How does a binder grip a helical surface where greasy side chains lie among charged ones? This site on the cell division protein ZapA, from a Bacillota bacterium, poses that problem: covering leucine and isoleucine is favorable, but stripping water from the glutamate and arginine beside them is costly unless they find new partners.

The target sequence: MGEDRNKVNVRIFGEEYTLKGRANPEYIKEIAHYVDAIMQEIKERNPKLASTQVAVLAAVNIADLYFTSRWNEKGWAAREKGDDKPEGGEE

The starting nanobody: EVQLVESGGGLVQAGGSLGLSCSASGLRVSVATTGWYRQAPGKQREFVARINGFGITGYADTVKGRFTISRDNAKNTVYLQMNSLKPEDTAVYYCSSRLVLFSEYWGQGTLVTVSS

Predicted structure:
């Protein structure tokens, strides 16, 4: 009965959470660690951000990772070409 | 502060292999999208390969099947293994890493020369 439900304690961006569910506890910890890592990265890039802003930017970056993981190489190349176009040059 | 340092460039004969490294400090390659770009003299910088924060890889058509991008999160390092090299692969290779809505970081580049 109880072995189908897991209780996992995690800390994400300075806040503690108790997460419950049927998912593997190690997987839940990996998710929490990833979110914490990207939030810390964002805060380090701009220490003036409020915690709510850090959370929103973390979600934006995770959404970007999701969508760009589905792009083919032509979609990715087109995005990068716009940032790399030299002045006066042509492809 | 963020630094990306490329290494492993050099002179190699056509058909040979070379491994490049991009060591990062001040950013986590485990959550950023890190890529390799190259620029030959007089040409536009072009995309070569990338690995995103989820570990998903992508390649330019011109290198697909010959080049492999990988990362070691523990060493905070991204690699580019280049096999079956051709003279047209001669370029300065740059490592780049970014988060969306933040500035992109670039290394200084490492020169790869492939002789025929």
């Amino acid at each position: 009965m109880g072995e189908d439900r897991n209780k996992v304690n995690v800390r994400i961006f300075g806040e503690e959470y108790t997460l419950k569910g049927r998912a593997n506890p190690e997987y839940i910890k990996e998710i929490a660690h990833y979110v914490d890592a990207i939030m810390q990265e964002i805060k380090e890039r701009n220490p003036k951000l409020a915690s709510t802003q850090v959370a929103v930017l973390a979600a934006v970056n995770i959404a970007d990772l999701y969508f760009t993981s589905r792009w083919n190489e032509k979609g990715w190349a087109a995005r990068e070409k716009g940032d790399d176009k030299p002045e006066g040059g042509e492809e | 502060e963020v630094q990306l340092v490329e290494s492993g460039g050099g002179l190699v004969q056509a058909g040979g292999s070379l491994g490049l490294s991009c060591s990062a400090s001040g950013l986590r390659v485990s959550v950023a999208t890190t890529g390799w770009y190259r620029q030959a003299p007089g040409k536009q910088r072009e995309f070569v390969a990338r690995i995103n924060g989820f570990g998903i890889t992508g390649y330019a058509d011109t290198v697909k099947g010959r080049f492999t991008i990988s990362r070691d999160n523990a060493k905070n390092t991204v690699y580019l293994q280049m096999n079956s090299l051709k003279p047209e692969d001669t370029a300065v290779y740059y490592c780049s890493s970014r988060l969306v809505l933040f500035s992109e970081y670039w290394g200084q580049g490492t020169l790869v020369t492939v002789s025929s």

Every structure and binding change here is a computed prediction, not an observation. Residues are numbered sequentially along each chain, without an antibody scheme.

At the start, the binder's CDR1 loop lies against target Tyr34 and Glu41, CDR2 against Tyr34, Leu65 and Ser69, and CDR3 against Ile42, Arg45 and Asn61. Each mutant is made from, and compared with, the best so far: the working design.

Does V31I+F102P+Y105F gain or lose predicted affinity?

Result: It loses predicted affinity and is set aside. In the working design, CDR1's Val31 nestles among target Tyr34, Ala37, Ile38 and Glu41. In CDR3, Phe102 covers target Ile42, Arg45 and Leu57, and Tyr105 hydrogen-bonds to that arginine. The mutant cannot be placed reliably, but losing the ring at 102 or the hydroxyl at 105 could plausibly hurt.

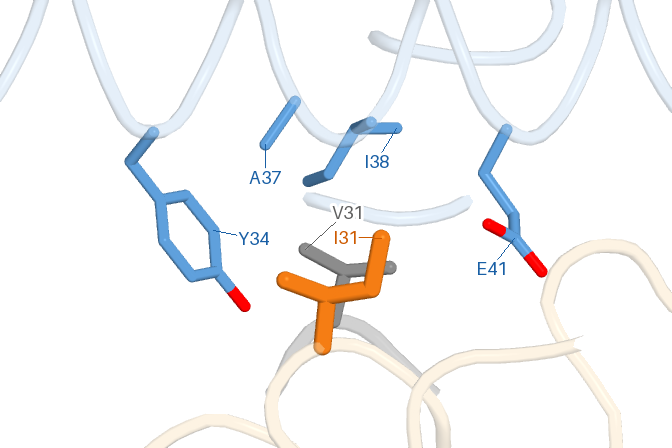
V31I, with the old side chain gray, the new one orange, and target Tyr34, Ala37, Ile38 and Glu41 blue. In every panel, a dashed line is a polar contact in that particular model; only those that persist from model to model count as bonds in the text.

Where does L27F+R28A stand relative to the working design?

Result: Behind it in predicted binding. In CDR1, Leu27 only grazes the target, whereas Arg28 forms salt bridges with target Glu41 and Glu44. Alanine cannot pair with those acids, a likely cost, though the mutations come together and yield no dependable pose.

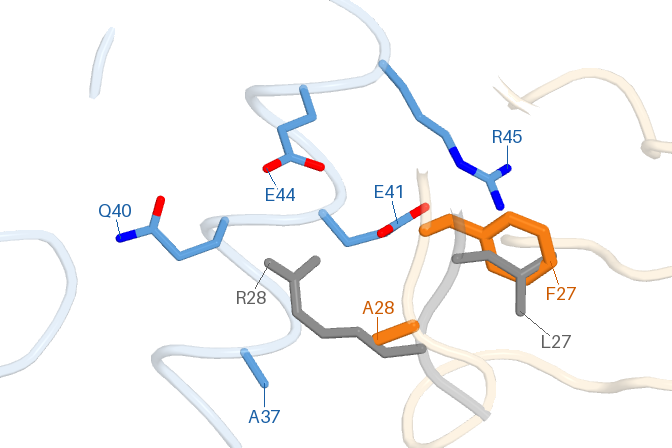
L27F+R28A near target Glu41, Glu44 and Arg45.

Consider F54L+I56N. Does it raise, lower or preserve binding?

Result: It roughly preserves predicted binding, and the working design stays. In CDR2, Leu54 rests on target Tyr34 and Leu65 as phenylalanine does, suggesting that the ring is dispensable. Binder Asn56 only brushes target Ser69, where isoleucine packs, at no evident net cost.

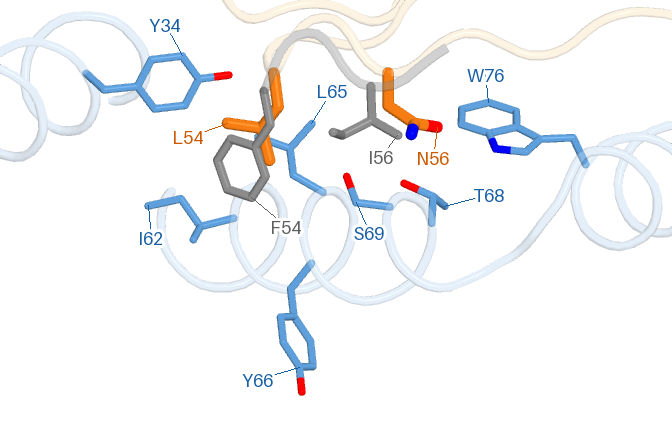
F54L+I56N near target Tyr34, Leu65 and Ser69.

Which label fits G53A+F54Y: beneficial, detrimental or neutral?

Result: Detrimental, by prediction. Binder Ala53 trades glycine's backbone hydrogen bond to target Tyr34 for packing against Tyr34 and Leu65, while binder Tyr54 keeps only the leucine. The nanobody shifts, losing further hydrogen bonds to target Tyr34 and Ser69. Perhaps the added methyl and hydroxyl fit poorly together.

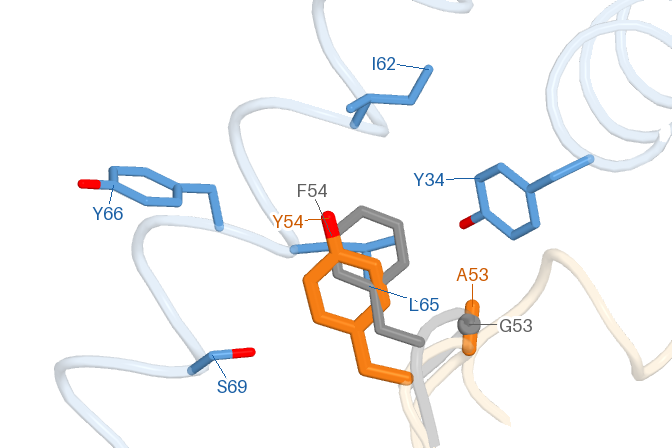
G53A+F54Y near target Tyr34, Leu65 and Ser69.

Is affinity gained or lost with R50K+R98K+V100L?

Result: It is predicted to be gained, and this becomes the working design. In CDR3, Leu100 keeps valine's backbone hydrogen bond to target Asn61 and its contact with Asp64, while binder Lys98 remains peripheral. CDR2's Lys50 gives up arginine's contact with target Trp76. Elsewhere, binder Arg28 gains target Ala37, but hydrogen bonds to target Tyr34 and Ser69 disappear. The contacts do not explain the gain.

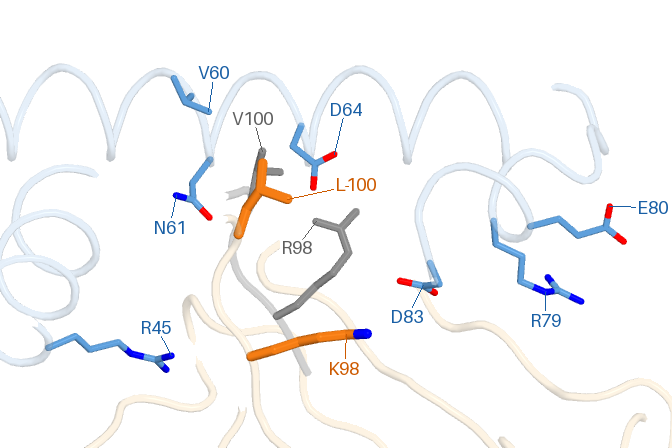
R98K+V100L near target Arg45, Asn61 and Asp64.

How does K50G+L99F+S103I compare with the working design?

Result: It falls behind in modelled binding. CDR3's Leu99 sits against target Ile42, Arg45 and Asn61; phenylalanine instead meets Ile38, Glu41 and Ile42. The pose moves, parting binder Leu100 from target Asp64 and binder Phe102 from target Ile42. Binder positions 50 and 103 make little contact either way, so the ring may be displacing its neighbors.

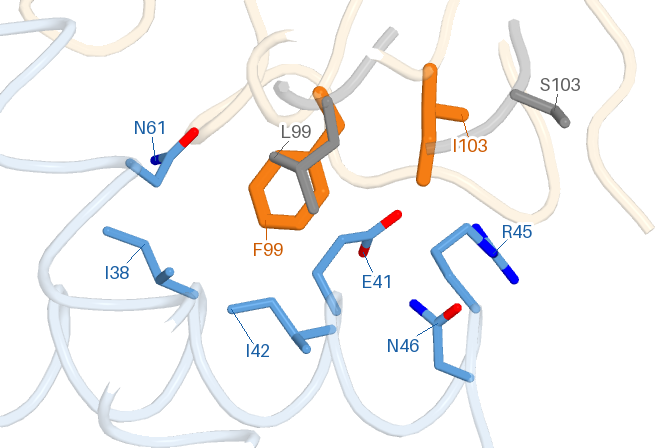
L99F+S103I near target Ile38, Ile42 and Arg45.

Take A32N+G58N. Is binding raised, lowered or preserved?

Result: Predicted binding is raised, and both mutations are carried forward. CDR1's Ala32 hardly reaches the target, but Asn32 hydrogen-bonds to target Glu41 and Arg45. An amide both donates and accepts, which probably suits these opposite charges. As the pose adjusts, binder Leu99 gains target Ile38, and the backbone of binder Ser103 bonds to target Arg45. CDR2's Asn58 merely skims target Lys85, though its contribution cannot be separated.

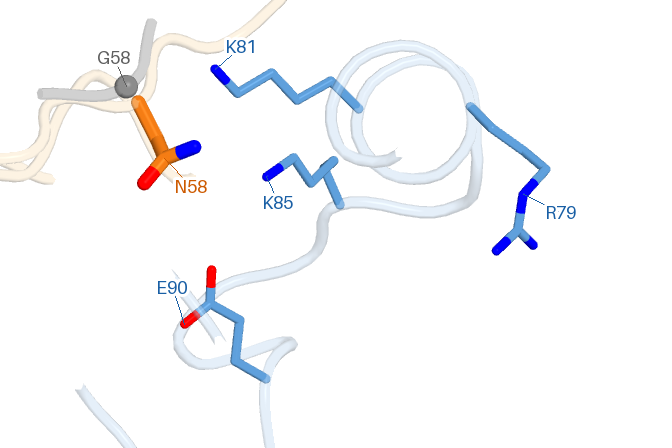
G58N near target Lys81 and Lys85.

Would you call L27R+V31W+L99F beneficial, detrimental or neutral?

Result: Strongly detrimental to predicted binding. Binder Val31 and Leu99 both lean on target Ile38 in the working design, with binder Leu27 at the margin. No trustworthy pose emerges for the mutant, so crowding of that helix by the large rings is only an inference.

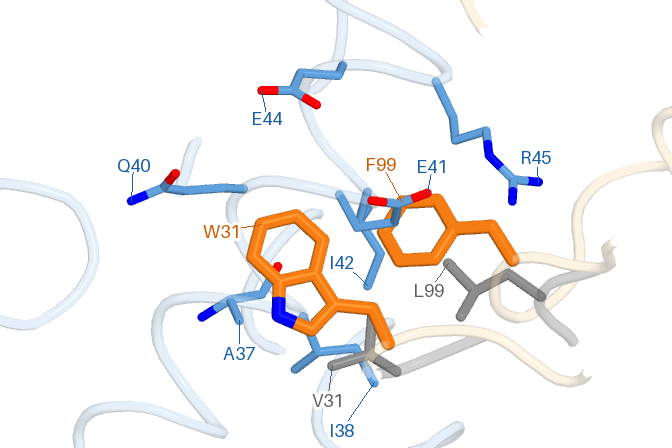
V31W+L99F laid onto the working design's pose, near target Ile38, Glu41 and Ile42.

Does V31L+K50N+Y105E gain or lose affinity?

Result: It loses a great deal of predicted affinity. Binder Leu31 keeps valine's partners, but the pose shifts. Binder Asn50 forfeits the salt bridge that lysine now makes with target Glu90, and binder Glu105 abandons the target Arg45 against which tyrosine rests. Offering an opposite charge does not guarantee a salt bridge.

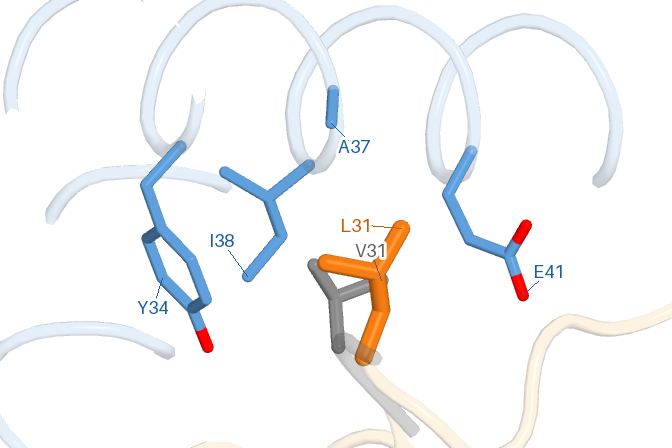
V31L near target Tyr34, Ala37, Ile38 and Glu41.

Where would you place L27K+V31A+I56Y against the working design?

Result: Far behind in computed binding, with no reliable pose. Alanine at binder position 31 offers less surface to target Tyr34 and Ile38, which may matter. So may the tyrosine replacing isoleucine beside target Ser69, or the new lysine near target Arg45.

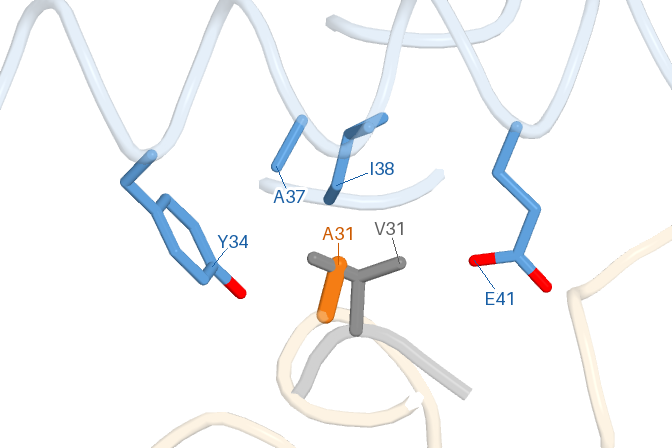
V31A near target Tyr34, Ala37, Ile38 and Glu41.

Consider L27P+G53P+F54I. Does binding rise, fall or hold?

Result: It is predicted to rise, giving a new working design. Binder Pro53 exchanges glycine's hydrogen bond for packing against target Tyr34 and Leu65, the patch phenylalanine vacates. Binder Ile54 moves to target Ser69, and binder Ile56 to target Thr68 and Asn72; CDR1's Pro27 stays marginal. Proline may steady the loop, but alanine reaches the same patch in a losing mutant, so that contact alone is no explanation.

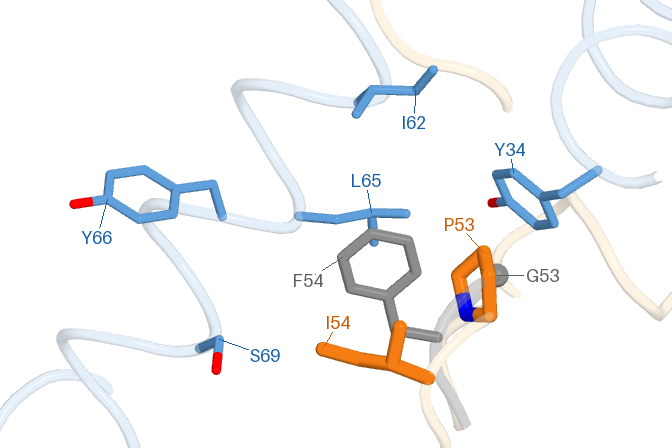
G53P+F54I near target Tyr34, Leu65 and Ser69.

Is N32Y+N58S+S97Y beneficial, detrimental or neutral?

Result: Detrimental in the prediction. Binder Tyr32 still bonds to target Glu41 but not to Arg45, and CDR3's Tyr97 loses serine's hydrogen bond to the same arginine. Binder Ser58 drops a faint contact, and binder Leu99 slips off target Ile42 and Arg45. Small polar groups seem to serve this arginine better.

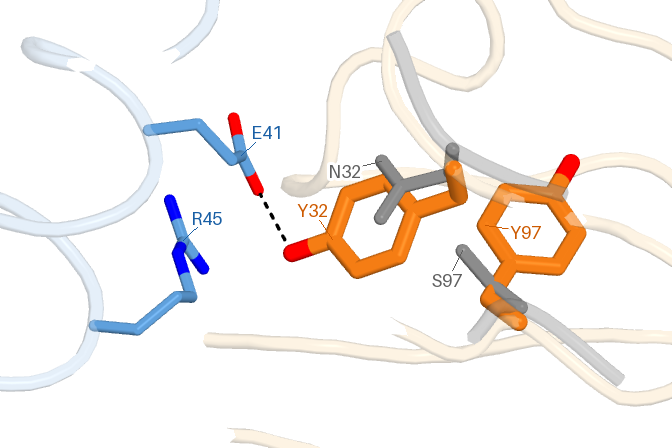
N32Y+S97Y near target Glu41 and Arg45.

Will P53Q+L99T+L100K gain or lose affinity?

Result: It loses heavily in predicted affinity and cannot be positioned with confidence. Polar side chains replace binder Pro53, on target Tyr34 and Leu65, and binder Leu99, on target Ile38 and Ile42, probably sacrificing hydrophobic packing. Lysine at binder position 100, beside target Asp64, does not rescue the combination.

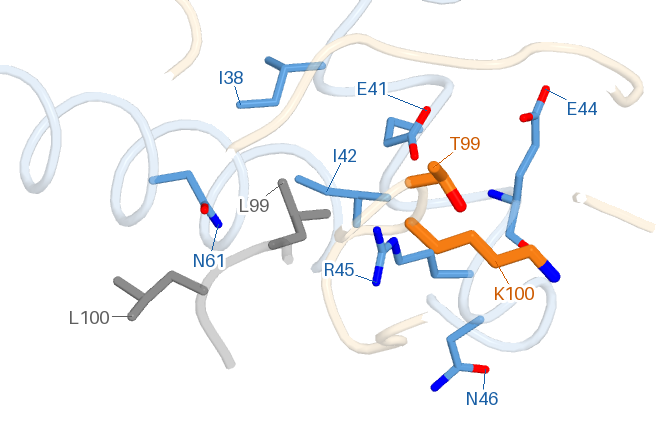
L99T+L100K laid onto the working design's pose, near target Ile38, Ile42 and Asn61.

Where does K98R+L101F stand against the working design?

Result: About level in predicted binding, so neither mutation is kept. In CDR3, Phe101 settles on target Val60, which leucine only brushes, while binder Arg98 stays at the fringe. Binder Lys50 gains a salt bridge to target Asp83 as framework Phe47 leaves target Asp84. These changes may be minor or may cancel.

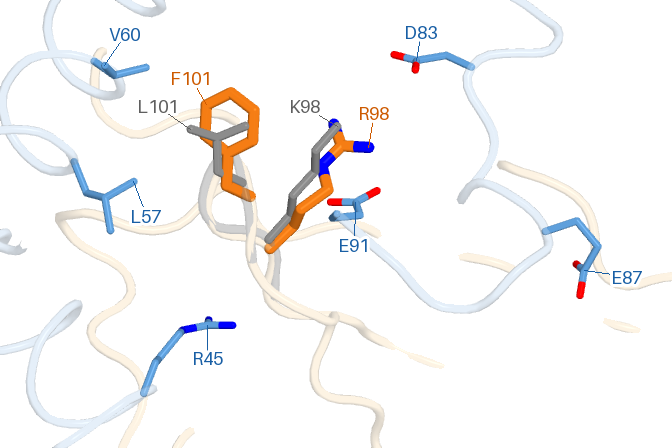
K98R+L101F near target Arg45, Val60 and Asp83.

Take P53H+L99K. Does it raise, lower or preserve binding?

Result: It lowers predicted binding sharply, leaving no credible pose. Binder Lys99 would bring a positive charge to target Ile38 and Ile42, beside the already positive Arg45. That looks costly, although histidine may also fit poorly where binder Pro53 meets target Tyr34 and Leu65.

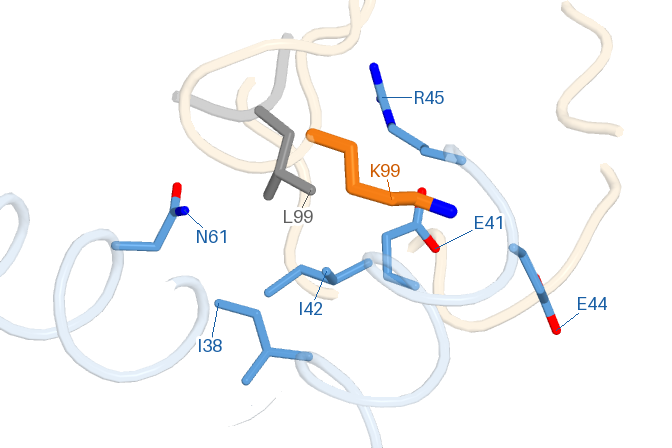
L99K laid onto the working design's pose, near target Ile38, Ile42 and Arg45.

Which label suits R28H+F102M+Y105V: beneficial, detrimental or neutral?

Result: Severely detrimental, as modelled. Binder His28 hydrogen-bonds to target Glu41 but lacks arginine's salt bridges. Binder Met102 loses target Leu57, and binder Val105 scarcely reaches target Arg45. Charge pairing and aromatic cover go together, so the blame cannot be apportioned.

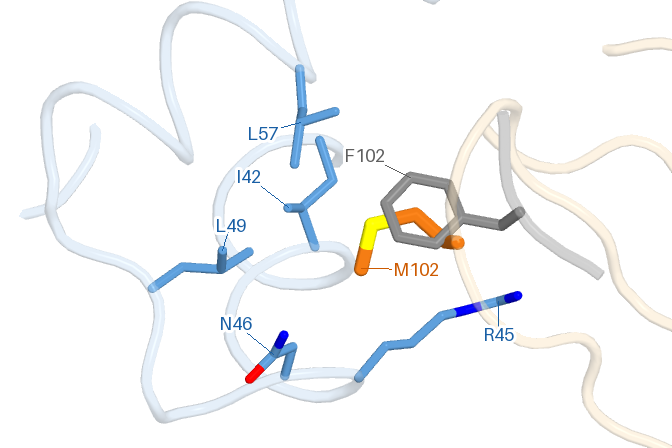
F102M near target Ile42, Arg45 and Leu57.

Does V31P+L99V+Y105W gain or lose affinity?

Result: It loses much predicted affinity, and its pose is uncertain. Binder Pro31 may distort CDR1 beside target Tyr34, binder Val99 may be too short to span target Ile38 and Asn61, and binder Trp105 adds bulk by target Arg45.

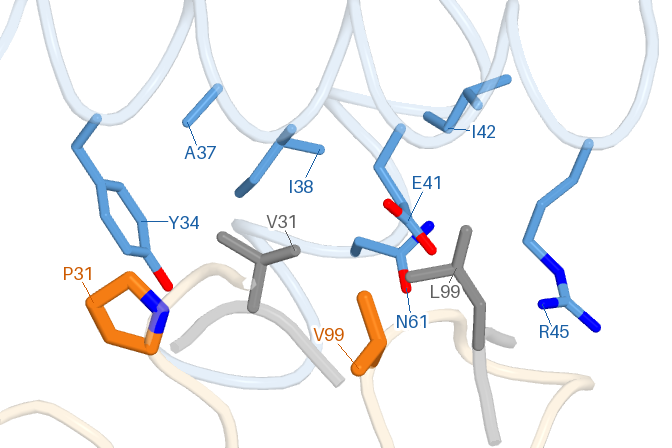
V31P+L99V near target Tyr34, Ile38, Ile42 and Asn61.

The best design overall carries L27P+A32N+R50K+G53P+F54I+G58N+R98K+V100L. It is predicted to bind far better than the start, with moderate confidence in its interface.

Its sequence: EVQLVESGGGLVQAGGSLGLSCSASGPRVSVNTTGWYRQAPGKQREFVAKINPIGITNYADTVKGRFTISRDNAKNTVYLQMNSLKPEDTAVYYCSSKLLLFSEYWGQGTLVTVSS

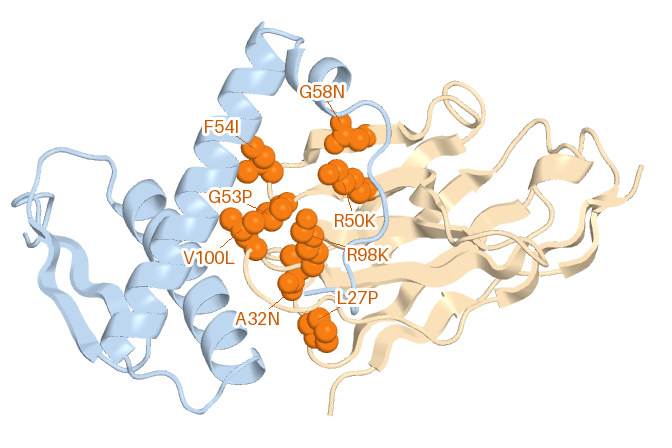
The final complex, with the target pale blue, the binder pale orange, and side chains that differ from the start as orange spheres.

So what does ZapA want from a binder? The predictions favor moderately sized aliphatic side chains against its helices: binder Val31 on target Tyr34 and Ile38, and binder Leu99 on target Ile38 and Ile42. Beside them, binder Phe102 reaches target Leu57, and the backbone of binder Leu100 bonds to target Asn61. In CDR2, they favor the compact, nonpolar set of Pro53, Ile54 and Ile56.

For the charges, they favor binder Arg28 against target Glu41 and Glu44, binder Asn32 bridging target Glu41 and Arg45, and the binder's small Ser97 and aromatic Tyr105 around that arginine. They disfavor resizing binder positions 31 and 99, putting polarity or charge at 99, removing the charge at 28 or the rings at 102 and 105, and adding bulk at 32 and 97. Because every mutant combines mutations, each single-position preference remains an inference.